# Designing a nanobody against a PqqD family protein

The target is a PqqD family protein from Bacteria division WOR-3.

Target sequence: MENPLPQILAKDPRYKSEAYVFVHDALGYTWQRLEQRRHVTGRELLEGIKDLALKRYGQMAHAVLRSWGVRTTDDFGNLVFNLVDAGLLSKTEEDRIEDFHAVYDFDDAFVGSYDIGDSSRTE

Starting nanobody, numbered sequentially along the chain: QVQLQESGGGLVQAGGSLRLSCAASGNDLSGYAMGWYRQAPGKEREFVAGIFAGGYTIYADSVKGRFTISRDNAKNTVYLQMNSLKPEDTAVYYCAVVRWGLYGPDEEYAYWGQGTQVTVSS

Predicted starting complex, target first:
């Protein structure tokens, strides 16, 4: 049994290791908050991710996520499924990567983030 | 191959404290969730505490406020600080590498240590 993060990063260079570590914590955070030992849906995980990012990084949440290569909820789907493929997480047959598609807009979710301006300057 | 070795168990009076350690060798486990479980005679193994890759921690209700899980990735070691011990805490304590699913811990595929006995006398 080896730490699979280096292999993930080699196969998918879009994201930093910090993104995977964060999503891993966010699963625990989300599951604990549901108070019922039940399946966490992709939508619930995405809400927990939003809450945890704001709790940890405050106004810097969007900028921090962007620095890890994460710009959309689809990116969180890619992170989750890469962790599943590597054996760091597991999923049910009901869990689909499409559950992460365009669930919320980072500009709306992380209002007041210092990184919002970069998108407006790429013309 | 990873080897998990628990230590720090023993006999203690009710109200006392113990600190368990779980040293991992063979592999770097910093990307994995780690947990402590316990099994009392005649009972099923039960979850005690877990720690995620970034340090987020969770606890069983029966130990919240009394037990603290932590990890030191540089030493590839997980700890369980157990305070205010009760006779009900008597069990073999197991360290585990646990894969977490969206439905909770996937204990069927966990990698387990050999266990350390904790006995709390009244």
């Amino acid at each position: 049994m080896e730490n699979p993060l280096p292999q993930i990063l080699a196969k998918d260079p879009r994201y930093k290791s910090e993104a995977y570590v964060f999503v891993h914590d966010a699963l625990g955070y989300t599951w604990q908050r549901l108070e019922q030992r039940r399946h966490v849906t992709g939508r619930e995980l995405l809400e927990g991710i939003k809450d945890l990012a704001l709790k940890r990084y405050g106004q810097m949440a969007h900028a921090v996520l962007r620095s890890w290569g994460v710009r959309t909820t689809d990116d969180f789907g890619n992170l989750v499924f890469n962790l599943v493929d590597a054996g760091l997480l597991s999923k049910t047959e009901e869990d689909r990567i499409e559950d992460f598609h365009a669930v919320y807009d980072f500009d709306d979710a992380f209002v007041g983030s210092y990184d919002i301006g970069d998108s407006s300057r790429t013309e | 191959q990873v080897q998990l070795q628990e230590s720090g168990g023993g006999l203690v009076q009710a109200g006392g404290s113990l600190r368990l350690s779980c040293a991992a060798s063979g592999n770097d486990l910093s990307g994995y969730a780690m947990g402590w479980y316990r099994q009392a005679p005649g009972k099923e193994r039960e979850f005690v505490a877990g720690i995620f890759a970034g340090g987020y921690t969770i606890y069983a209700d029966s130990v919240k406020g009394r037990f603290t899980i932590s990890r030191d990735n540089a030493k590839n070691t997980v700890y369980l600080q157990m305070n205010s011990l009760k006779p009900e805490d008597t069990a073999v304590y197991y360290c585990a590498v646990v894969r977490w699913g969206l439905y909770g811990p996937d204990e069927e595929y966990a990698y387990w240590g050999q266990g350390t006995q904790v006995t709390v006398s009244s």

Every structure here, and every gain, loss or tie in binding, is computed rather than measured.

## CDR3 and CDR2 aromatics

Problem: What is the net effect on binding of Trp100Phe in CDR3?

Solution: Essentially none is predicted, so the starting design remains the running best. Tryptophan packs against target Trp31 and forms a backbone hydrogen bond with target Ser90. Phenylalanine keeps only the bond, suggesting that this particular ring contact is dispensable.

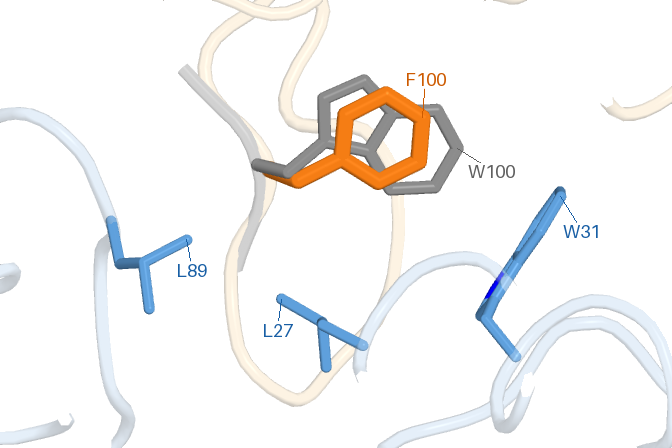
Trp100Phe is shown with the old side chain gray, the new one orange, and target Leu27, Trp31 and Leu89 blue. Throughout, dashed lines are the polar contacts of just the one model drawn; the text follows the consensus of the predictions, so the two can differ.

Problem: Would Phe52His in CDR2 be worth keeping?

Solution: No, predicted binding declines sharply. Phenylalanine lies against His24, Asp25 and Gly28 on a target helix. With histidine, no reliable bound structure emerges, so we can only infer that a smaller, more polar ring covers this surface poorly.

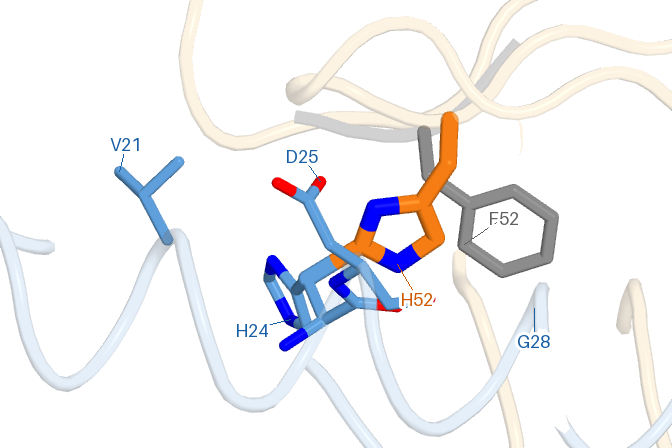
Phe52His is shown with target Val21, His24, Asp25 and Gly28.

## CDR1 and the neighboring loops

Problem: How would you describe the impact of Gly31Leu in CDR1?

Solution: Positive, the model says, and this variant becomes the running best. Glycine only grazes the target. Leucine packs against target Leu5, Val21 and Leu88, and its backbone hydrogen-bonds to target His24. Filling this hydrophobic patch probably outweighs the contacts that binder Tyr32 and Arg99 give up.

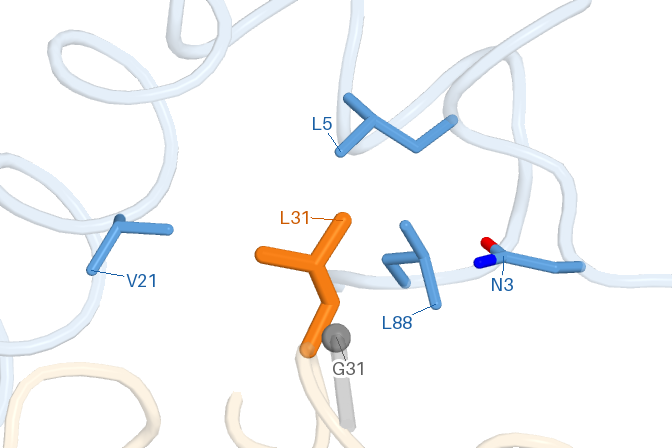
Gly31Leu is shown with target Asn3, Leu5, Val21 and Leu88.

Problem: Is Trp100Asn in CDR3 a change we would regret ordering?

Solution: Probably, since predicted binding gets worse. Asparagine loses target Trp31 and merely brushes target Leu88 and Leu89, while binder Leu102 loses its backbone bonds to target Val40 and Ser90. Since phenylalanine is tolerated, a bulky nonpolar group may be what holds this loop in place.

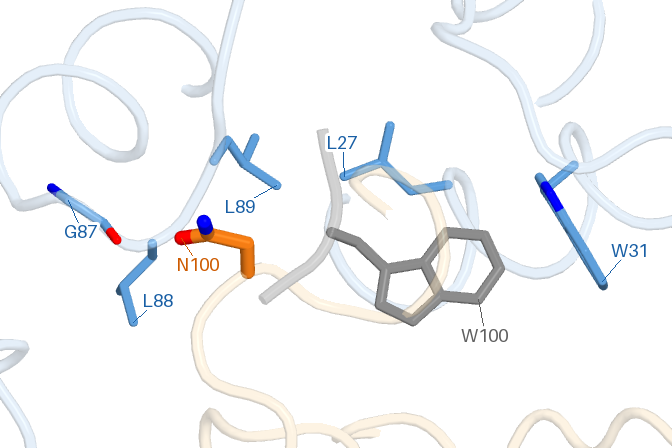
Trp100Asn is shown with target Leu27, Trp31, Gly87, Leu88 and Leu89.

Problem: If we introduce Val98Pro in CDR3, does binding go down?

Solution: Yes, it is predicted to drop. Neither residue makes steady contact with the target, but binder Arg99 leaves target Leu88 and Leu89, and binder Leu31 leaves target Val21. Proline restricts the backbone and may misalign these residues.

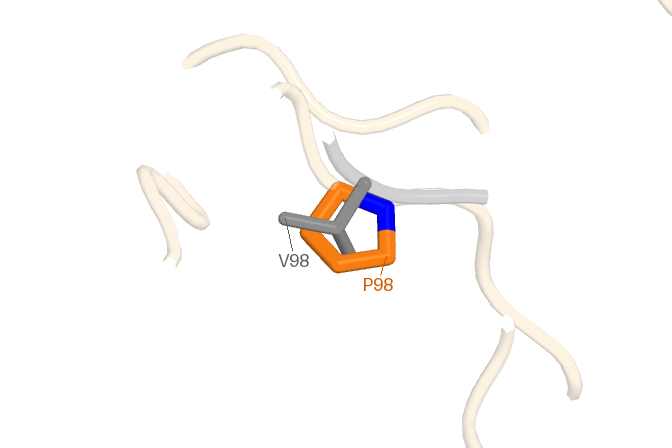
Val98Pro is shown with no target residue close enough to draw.

Problem: What is the net effect of giving the running best Ala53Arg in CDR2?

Solution: A large predicted loss. Alanine nestles against target His24, and its backbone hydrogen-bonds to both His24 and Asp25. Arginine loses all this and hardly reaches Asp25, despite their opposite charges. The site seems too tight for a long side chain.

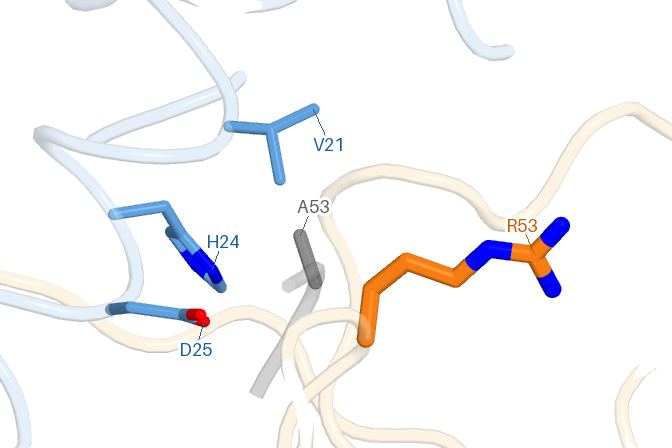
Ala53Arg is shown with target Val21, His24 and Asp25.

Problem: Would Asp28Ile in CDR1 be worth adopting?

Solution: Yes, modelled binding improves, and it joins Gly31Leu in the running best. Aspartate packs against and hydrogen-bonds to target Asn3, which isoleucine only skims, so local contacts do not explain the gain. The benefit may be indirect: binder Leu31 now packs against target His24, while binder Tyr59 and Arg99 gain hydrogen bonds to target Gln32 and Gly87, respectively.

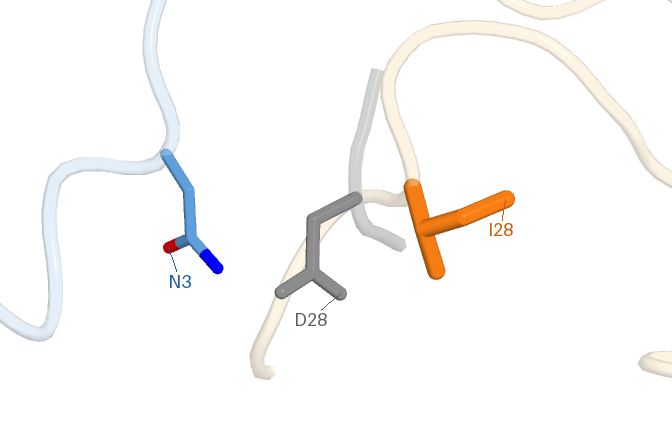
Asp28Ile is shown with target Asn3.

## The CDR3 tip

Problem: What impact would you expect from Pro105Phe?

Solution: A strongly negative one, by prediction. Proline rests on target Trp31, whereas the larger phenylalanine finds no steady partner. Binder Leu102 also loses target Lys91, and binder Tyr59 its bond to target Gln32. Proline's rigid ring probably shapes the loop as well as supplying a contact.

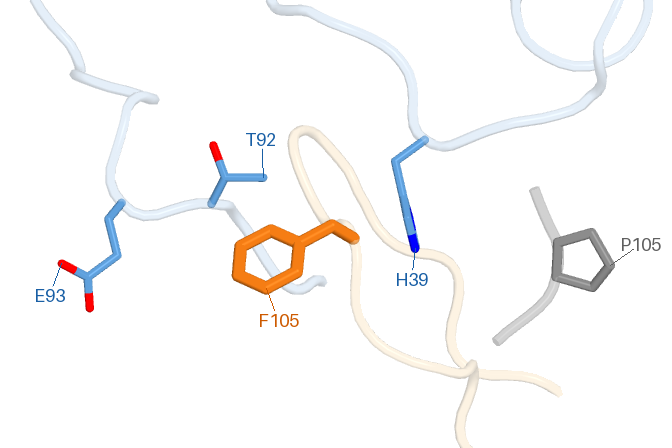
Pro105Phe is shown with target His39, Thr92 and Glu93, the old binder laid onto the new pose.

Problem: Would we regret ordering Gly101Asp?

Solution: Not really; predicted binding is about the same, and the running best keeps glycine. Glycine makes little contact, while aspartate packs against target Leu89 and Ser90 and hydrogen-bonds to the latter. However, binder Leu102 loses its backbone bond to Ser90 and its packing against target Leu89 and Asp95. Gains and losses appear to cancel.

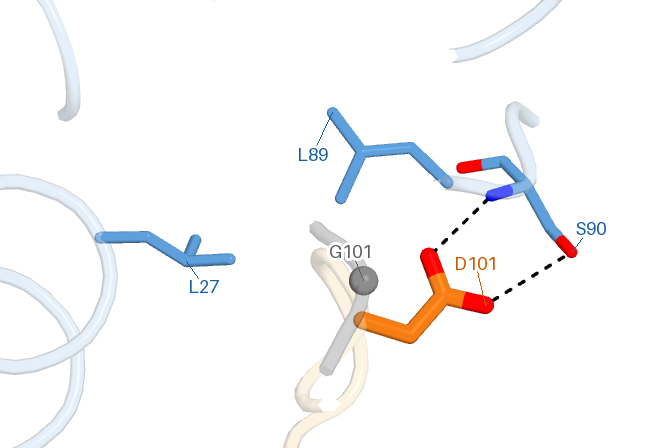
Gly101Asp is shown with target Leu27, Leu89 and Ser90.

Problem: Does binding go down with Trp100Lys?

Solution: Yes, it is predicted to fall steeply. Tryptophan rests against target Trp31, but the lysine variant yields no trustworthy complex whose contacts we could read. A flexible, charged chain plausibly suits these largely nonpolar surroundings poorly, in line with the results for phenylalanine and asparagine.

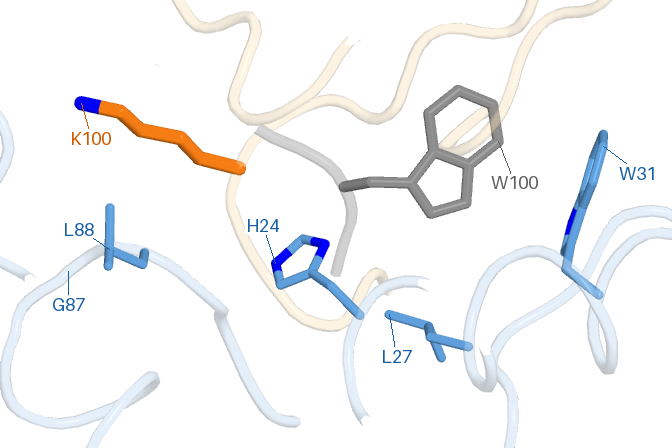
Trp100Lys is shown with target His24, Leu27, Trp31, Gly87 and Leu88.

Problem: What is the net effect on binding of Tyr103Gly?

Solution: A predicted gain, which we carry into the running best. Tyrosine packs against target His39 and Ser90, while glycine makes only glancing contact. In exchange, binder Trp100 regains the backbone bond to Ser90 seen in the starting design, binder Asp106 also bonds to Ser90, and binder Leu102 trades packing against target Leu89 for Val40. Glycine's small size and flexibility may let the loop settle more snugly.

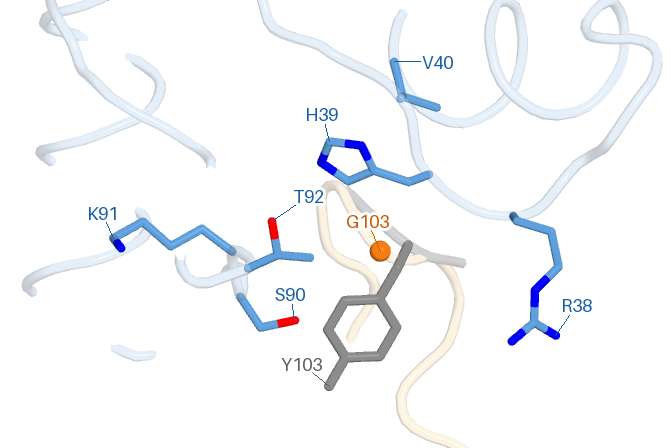
Tyr103Gly is shown with target Arg38, His39, Val40, Ser90, Lys91 and Thr92.

Problem: Would Gly101Ser be worth keeping?

Solution: No, computed binding declines. Serine packs against and hydrogen-bonds to target Ser90, which glycine only brushes, but binder Trp100 and Leu102 both lose their backbone bonds to that residue. As with aspartate, a side chain here seems to compete with backbone pairing, this time with too little compensation.

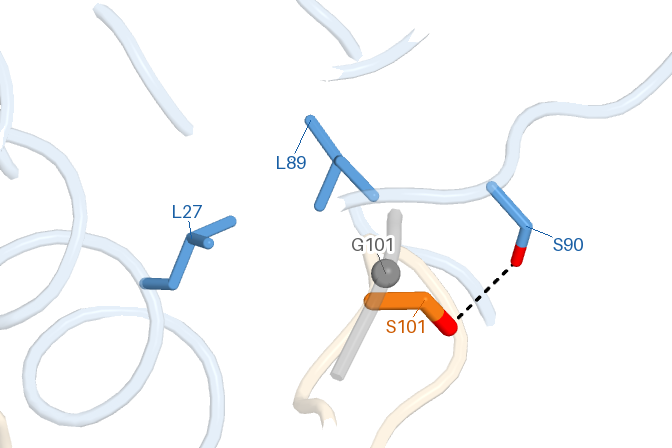
Gly101Ser is shown with target Leu27, Leu89 and Ser90.

## CDR2 along the helix and CDR1 at the target's N-terminus

Problem: How would you describe the impact of Gly54Asn in CDR2?

Solution: Strongly negative in the model. Glycine's backbone hydrogen-bonds to target Asp25, whereas asparagine only packs against it. Binder Phe52 also loses Asp25, and binder Ala53 its bond to target His24. This turn probably depends on a close approach or backbone shape that favors glycine.

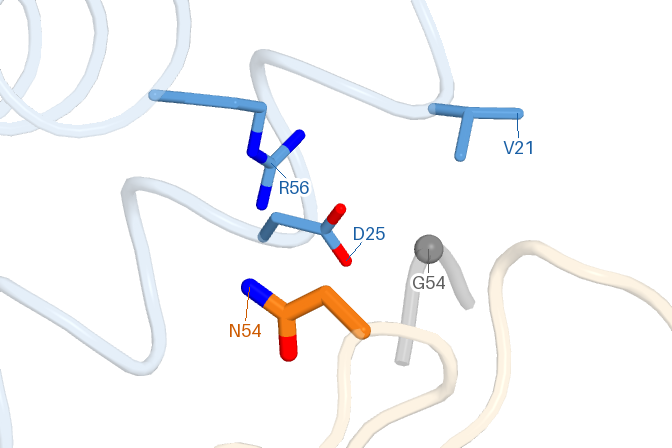
Gly54Asn is shown with target Val21, Asp25 and Arg56.

Problem: Is Tyr59Pro in CDR2 an order we would regret?

Solution: Probably, as binding is expected to weaken. Tyrosine's backbone hydrogen-bonds to target Gln32. Proline, which has no amide hydrogen to donate, loses that bond. Binder Tyr56 bonds to Gln32 instead, apparently without making up the difference.

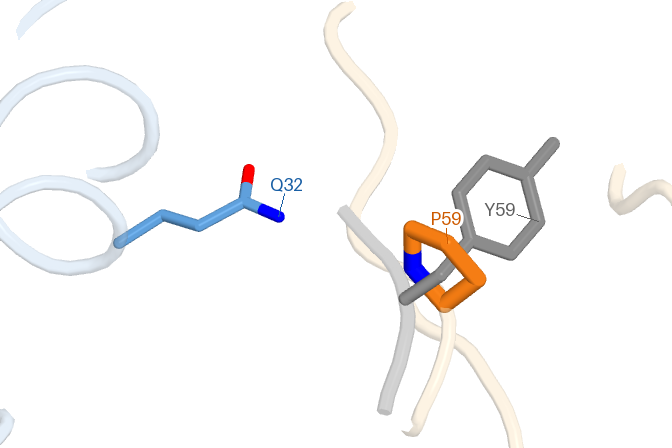
Tyr59Pro is shown with target Gln32.

Problem: If we introduce Asn27His in CDR1, does binding go down?

Solution: No, it is predicted to hold steady, and the running best stays as it is. Both residues pack against target Met1. Histidine adds a hydrogen bond to that residue's backbone, while binder Pro105 loses target Trp31. A bond to a potentially mobile chain end may be worth little.

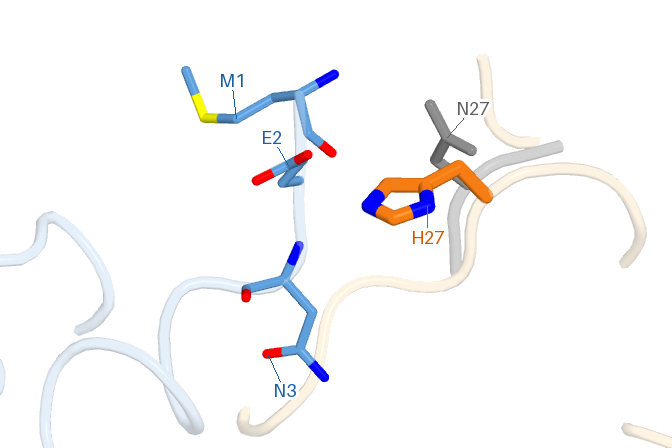
Asn27His is shown with target Met1, Glu2 and Asn3.

## The whole interface

The overall best is Asp28Ile/Gly31Leu/Tyr103Gly, which has a confidently modelled interface and is predicted to bind far better than the starting design.

Final sequence: QVQLQESGGGLVQAGGSLRLSCAASGNILSLYAMGWYRQAPGKEREFVAGIFAGGYTIYADSVKGRFTISRDNAKNTVYLQMNSLKPEDTAVYYCAVVRWGLGGPDEEYAYWGQGTQVTVSS

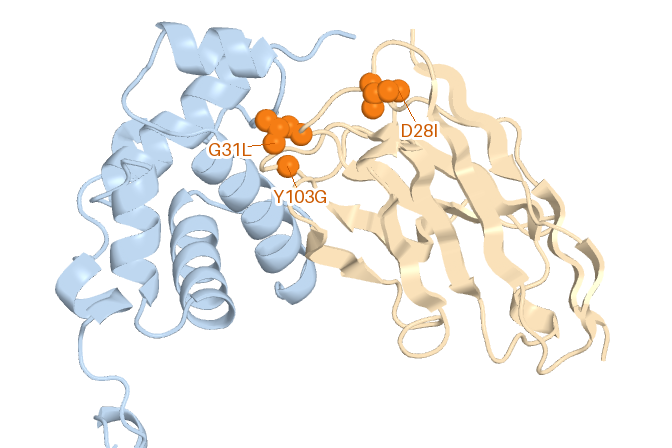
The final complex is shown with the target pale blue, the binder pale orange and the changed side chains as orange spheres.

What does this target want from a binder? In CDR1, the predictions favor a hydrophobic side chain at 31, where leucine contacts target Leu5, Tyr20, Val21, His24 and Leu88. They prefer isoleucine to aspartate at 28, for unclear reasons, and accept asparagine or histidine at 27.

Along the target helix from His24 to Gln32, they favor Phe52 for packing, small Ala53 and Gly54 for close backbone hydrogen bonds, and a residue at 59 whose backbone can bond to Gln32.

In CDR3, they favor an aromatic at 100, Pro105 against target Trp31, and glycine at 103. Glycine also suits 101, although aspartate is tolerated in the Tyr103 background. This arrangement lets binder Trp100 and Leu102 pair their backbones with target Ser90, and Leu102 also with target Val40.

The predictions argue against histidine at 52, added bulk in the CDR2 turn, proline at 59 or 98, asparagine or lysine at 100, serine at 101 and phenylalanine at 105. Above all, they discourage buying a side-chain contact at the cost of backbone hydrogen bonds.